# Binding the loop and strands of an archaeal TfoX domain

A phenylalanine on a loop between two strands was the most distinctive residue of this site. It belonged to a TfoX N-terminal domain-containing protein from Archaea, possibly represented here by a single domain. All structures were predicted, and each effect came from comparing modelled interfaces, with nothing measured.

Target: MILDQRAISLADLGLAVDILSDVKAKKMFGANAFAHQNKVFCMVAKTGEMVFKFDVQEVYDRMVTDFEAKPWSPTKRSFGNWLELPKTYCDDQDIILEWAALAHGSI

Starting binder: SIIDDLDEAELAFLEFLKENGMVKKVSDDMSDDEKAAILEKAAKEDEGRLRELFEEFLKEKNLSPYIKEIMEPFFEIMMQ

Co-folded model of the target and the binder:
Amino acid sequence: MILDQRAISLADLGLAVDILSDVKAKKMFGANAFAHQNKVFCMVAKTGEMVFKFDVQEVYDRMVTDFEAKPWSPTKRSFGNWLELPKTYCDDQDIILEWAALAHGSI
Amino acid sequence: SIIDDLDEAELAFLEFLKENGMVKKVSDDMSDDEKAAILEKAAKEDEGRLRELFEEFLKEKNLSPYIKEIMEPFFEIMMQ
Repeated sequence: MILDQRAISLADLGLAVDILSDVKAKKMFGANAFAHQNKVFCMVAKTGEMVFKFDVQEVYDRMVTDFEAKPWSPTKRSFGNWLELPKTYCDDQDIILEWAALAHGSI
Repeated sequence: SIIDDLDEAELAFLEFLKENGMVKKVSDDMSDDEKAAILEKAAKEDEGRLRELFEEFLKEKNLSPYIKEIMEPFFEIMMQ
């Protein structure tokens, strides 16, 4: 059996963002992302990682501390305030929703 | 809108690739999947050249700082 982790993550993230207000989907460069108030706040990487942008530093730091989250670093450099949801939480819809709601609310 | 601005920037990048010989056809009515397939093919053919052209594109085009900030993570996701 072959699993498409990107498709699974996109479905799970899509369910989470579907209950948030004024979210628009955008696909660019083959990546699936969601935007609120003209700012992208989360996306699914090609290999299935869910990544979230936390522009409020206190929220960013809390996610790092509480979830042992790491800066998203696809080329060994981090990008702005993007954190990757650790794989241990990627099957927990309540945590996916918490991350999505906090990133959405940080806009 | 940011969605419109990102659409314009993506198309401009594809046109830049066409001008530099990495892509054969570009039209403004391509779907998101068609654009992704073109870029995926370009990355398979010459990842290093695609990356060089992306860096040149960001330097040469008058894109807003926010558009540049967002395009970089999207590009890196594509290159994974």

The binder had 80 residues and four helices. Side chains from all four gathered around that phenylalanine, target F29, while helix 4 also lay across target V40, M43 and W72. Every replacement below was made in the binder and judged against the working design, the best one up to that point.

## Around the F29 loop

The first design, E52K in helix 3, was a predicted improvement on the starting binder. Neither side chain held a steady contact with the target. Elsewhere, binder M71 gained target M28 and binder E76 formed a hydrogen bond to target T75, while binder I2 and I3 let go of target N38 and K26. These indirect changes did not clearly explain the gain. E52K entered the working design.

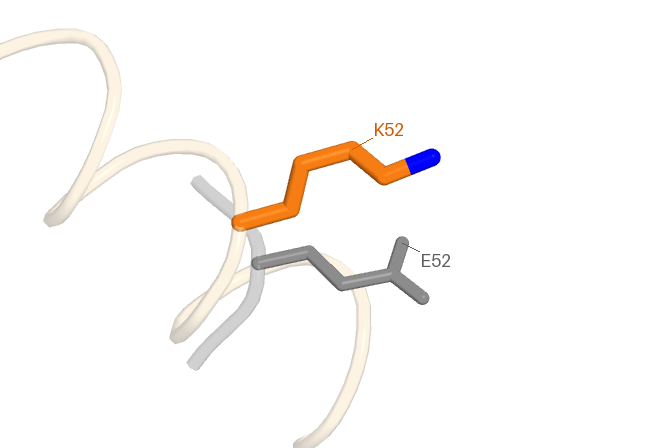
E52K, with the old side chain gray and the new one orange; target residues, blue in these close-ups, are too distant to appear. Here and below, any dashes link polar atoms that lie close in one sampled model; the description keeps to bonds found in a majority of the models.

It would seem that F13K, D33E, E76G and M78V together left predicted affinity far lower. Binder F13 and M78 had packed against target F29, D33 had paired with target K27, and E76 had touched target T75 and F79. The model could no longer place the binder reliably. Stripping hydrophobic cover from F29 and putting glycine in a helix were both plausible causes, but no single replacement could be blamed.

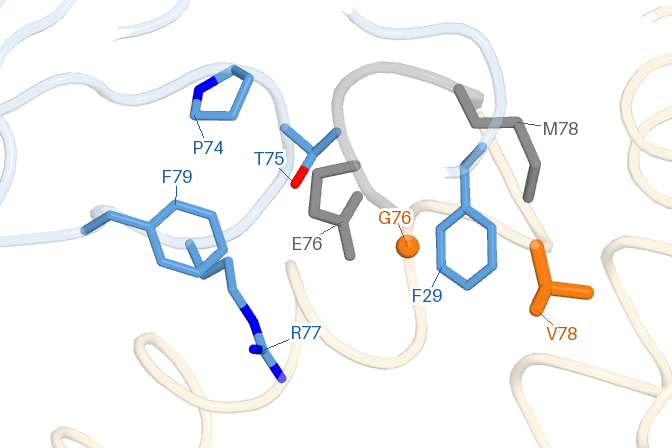
E76G and M78V laid onto the earlier pose, with target F29, P74, T75, R77 and F79.

Modelled binding under A9W, in helix 1, was impaired. The alanine had only grazed target M28, whereas tryptophan lay against both M28 and F29. Binder D4 and L6 also reached target N38, but binder E10 and M71 lost M28, and P73 lost target M43. The large ring probably displaced neighbours that already fitted.

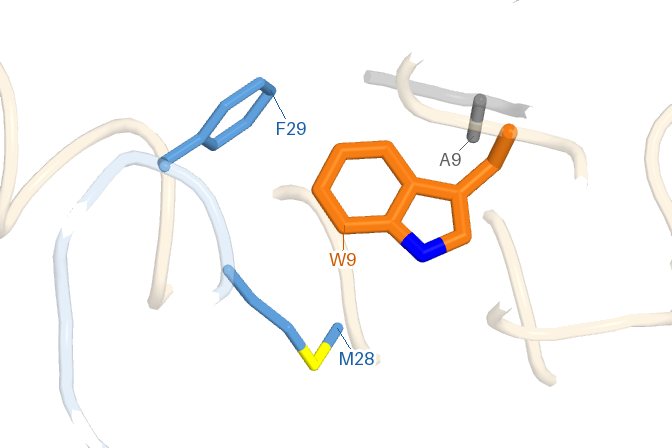
A9W beside target M28 and F29.

## Helix 4 and the binder's tail

E76K, applied to the working design, yielded a looser predicted binder. Glutamate had hydrogen-bonded to target T75 and rested on F79, while lysine kept only packing against T75. The pose shifted, and binder E10 came away from target F29. A positive charge may have been unwelcome so near target R77.

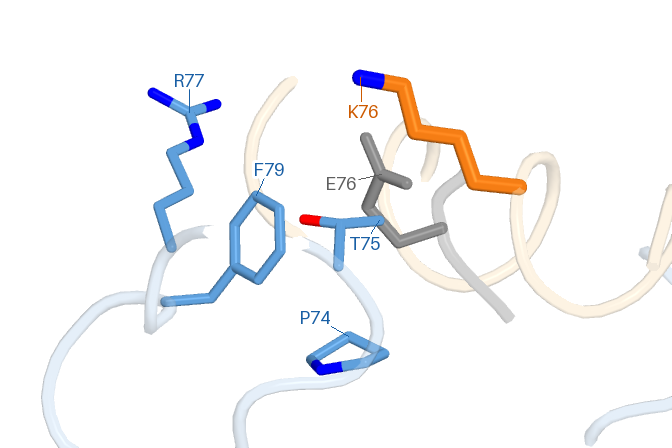
E76K with target P74, T75, R77 and F79.

The next design, I70L, was a large predicted regression. Isoleucine had touched target V40 and W82, but leucine reached only V40. Further along the helix, binder E69 lost its salt bridge to target K53, and binder E72 and E76 lost contacts too. Moving the side chain's branch one carbon outward seemed enough to unsettle helix 4.

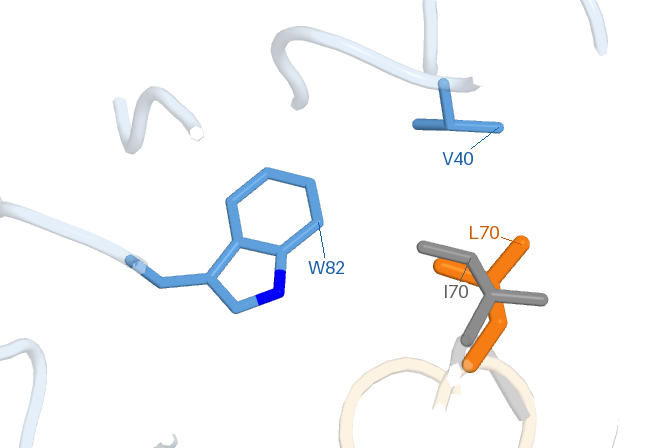
I70L with target V40 and W82.

Y66D appeared to leave predicted affinity about where it was. Tyrosine had lain against target K39 and hydrogen-bonded to the backbone of V40, and aspartate made no lasting contact. Binder D7 picked up a salt bridge to target K26 as other contacts rearranged. The tyrosine seemed dispensable, though the working design kept it at this stage.

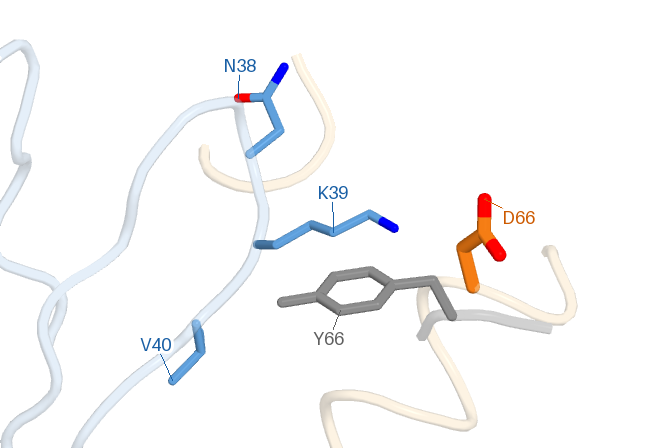
Y66D near target N38, K39 and V40.

Predicted binding suffered under Q80Y, at the binder's tail. Glutamine had packed against target K46 and hydrogen-bonded to its backbone. Tyrosine turned to target P74 and T75 instead, and binder I77 also lost K46. A slim polar side chain apparently suited this exposed backbone better than a ring.

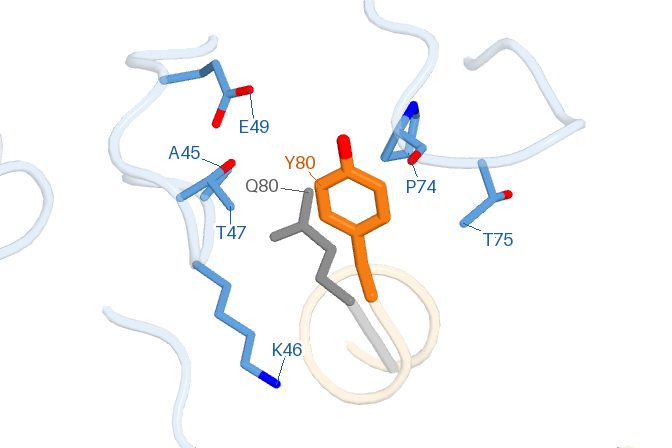
Q80Y with target A45, K46, T47, E49, P74 and T75.

E72Y gave a binder predicted to be about equivalent to the working design. Glutamate had formed a salt bridge with target R77 and touched F79, and tyrosine packed against both. Aromatic packing may have compensated for the lost charge pair. The replacement was not kept.

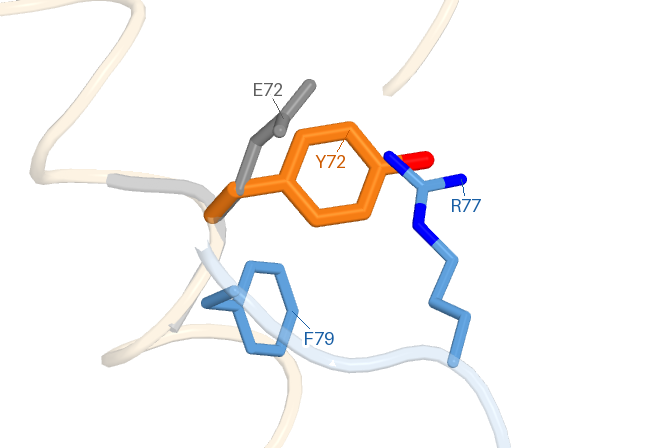
E72Y beside target R77 and F79.

## The strand surface from M28 to K53

The design with L6F, in helix 1, was a large predicted improvement. Leucine had rested on target K26 and M28, and phenylalanine kept both while extending to V40. Binder Q80 also gained a hydrogen bond to the backbone of target P74, although binder I70 lost target W82. The broader ring probably covered this hydrophobic patch more fully. L6F joined E52K in the working design.

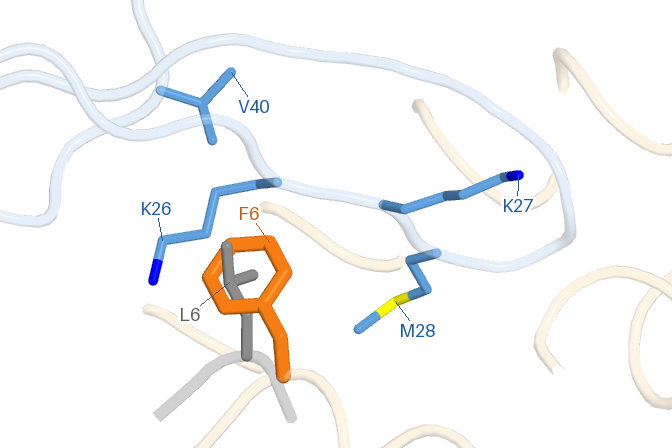
L6F with target K26, K27, M28 and V40.

I77N seemed to leave modelled affinity essentially unchanged. Asparagine gave up the isoleucine's contact with target A31, retained M43, A45, K46 and W72, and added a hydrogen bond to the K46 backbone. That bond may have offset the cost of putting a polar group on a largely hydrophobic surface. The working design kept isoleucine for the time being.

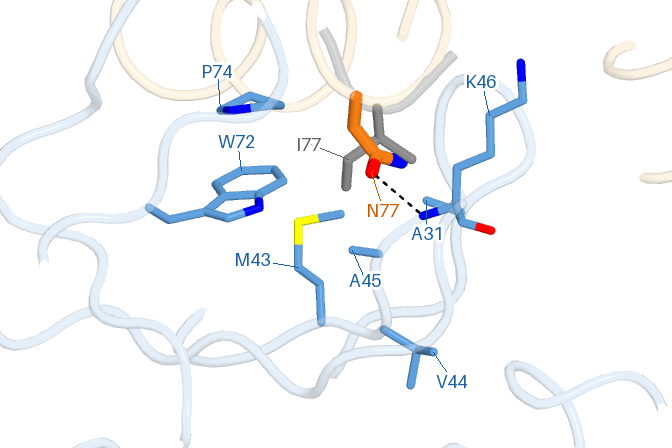
I77N with target A31, M43, V44, A45, K46, W72 and P74.

Predicted binding under I70L, now alongside F6, was severely impaired. This time both isoleucine and leucine touched only target V40, so loss of W82 could not be the general explanation. Binder E76 lost its hydrogen bond to target T75, and binder Q80 left target P74. The distant losses again suggested that this side chain's shape set how helix 4 lay.

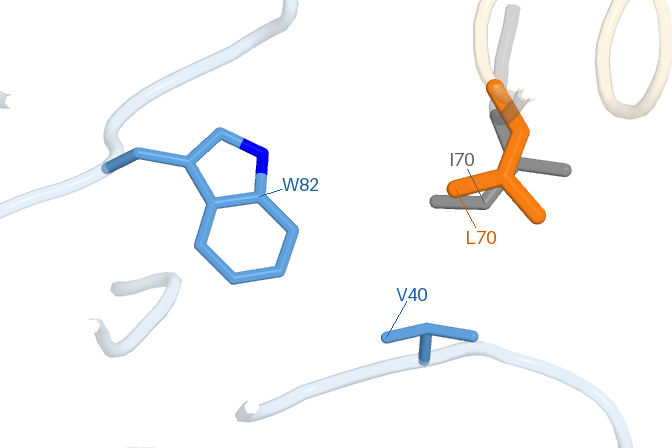
I70L in the F6 background, with target V40 and W82.

E69Q yielded a far looser binder in the model. Glutamate had formed a salt bridge with target K53, which glutamine scarcely reached, and binder Q80 lost a backbone hydrogen bond to target K46. Since the two side chains are nearly the same size, the negative charge was probably what mattered.

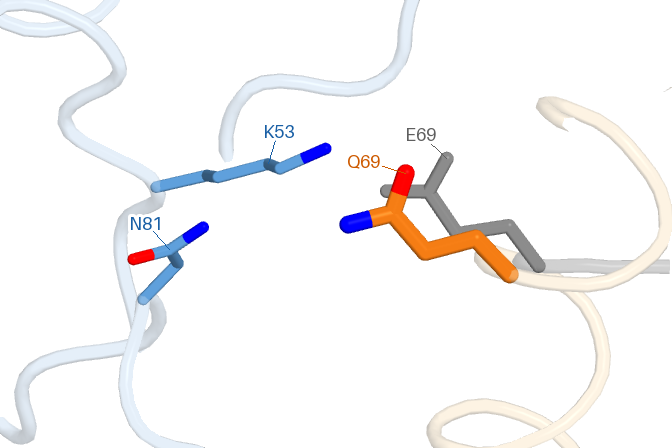
E69Q with target K53 and N81.

The I70F design was a steep predicted regression. Phenylalanine kept target V40 and added K39, K53 and W82. However, binder Y66 lost its hydrogen bond to V40, binder I77 lost target K46, and binder Q80 lost its bond to target P74. As with leucine, a different shape seemed to disturb the rest of the helix, and the extra packing did not compensate.

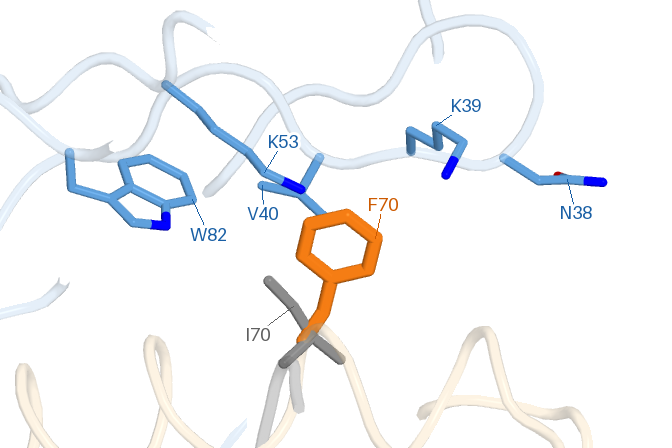
I70F among target N38, K39, V40, K53 and W82.

## The two loops and the W72 patch

It would seem that E10K, F13A, D32L and E76A together left predicted affinity much lower. Binder E10 had packed on target M28 and F29 and hydrogen-bonded to the F29 backbone, and binder F13 had covered F29. Binder D32 had touched target K27, and E76 had lain along the loop around target T75. No dependable pose emerged. Removing acidic groups facing a basic surface may have contributed, as may uncovering F29, but the effects could not be separated.

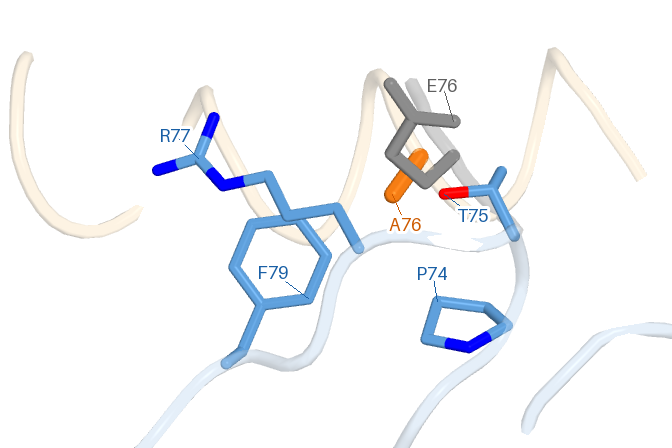
E76A with target P74, T75, R77 and F79.

Modelled binding under E72D, P73M, E76L and I77Y was sharply impaired. Binder D72 kept the salt bridge to target R77 but lost F79, and M73 traded target M43 for W82. Binder L76 retained only target F79, losing the hydrogen bond to T75, while Y77 lost target M43 and W72. Helix 4 apparently sat less well on M43, though no individual cause was isolated.

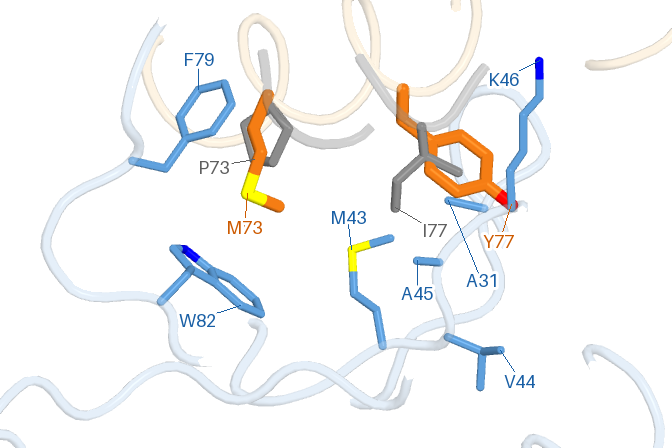
I77Y and P73M with target A31, M43, V44, A45, K46, F79 and W82.

D29N, Y66E, P73V and I77N, applied together, yielded a tighter predicted binder. Binder position 29, in a loop, made no steady contact before or after, and E66 gave up the tyrosine's contacts with target K39 and V40. Binder V73 kept target W72 and F79 and exchanged M43 for W82, while N77 again bonded to the target K46 backbone. Binder I2 and I3 engaged target N38 and K24, and binder F6 left target K26 and V40, so its reach to V40 was apparently not essential. I77N alone had been neutral, and the gain could not be assigned to any one replacement. All four were kept.

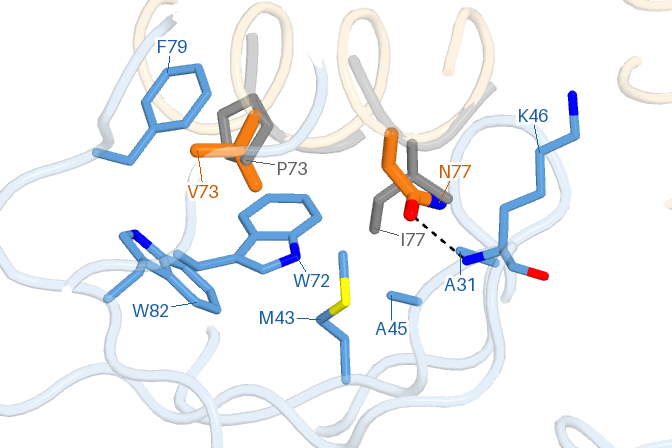
I77N and P73V with target A31, M43, A45, K46, W72, F79 and W82.

## What the target wants

The best design carried L6F, D29N, E52K, Y66E, P73V and I77N. Its interface was modelled with confidence, and it was predicted to bind far better than the starting binder.

Final binder: SIIDDFDEAELAFLEFLKENGMVKKVSDNMSDDEKAAILEKAAKEDEGRLRKLFEEFLKEKNLSPEIKEIMEVFFENMMQ

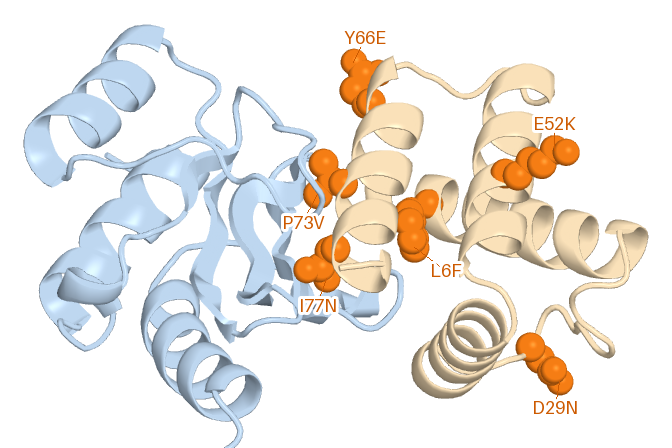
The whole final complex, with the target pale blue, the binder pale orange and the side chains that differ from the start as orange spheres.

The predictions favored a hydrophobic enclosure for target M28 and F29. Binder F6, L39, M71, F74, F75 and M78 supplied it, with F74 also spanning target A31, A33, V40 and M43. Of these, only position 6 was varied alone, and it preferred phenylalanine to leucine. Against target V40, binder position 70 favored isoleucine over both leucine and phenylalanine.

Around that core, the predictions favored acidic side chains, above all binder E69 facing target K53, with E76 beside target T75 and R77. Binder D7, D32 and D33 paired with target K26 and K27, though none was tested alone. Glutamine at binder position 80 suited the target K46 backbone. Binder positions 66, 72 and 77 were more forgiving, accepting an acid, tyrosine and asparagine respectively.

The predictions argued against tryptophan at binder position 9, tyrosine at 80, lysine at 76 and loss of the charge at 69. They also counselled caution with combinations that uncovered target F29, and with added bulk that gained local contacts while unseating its neighbours.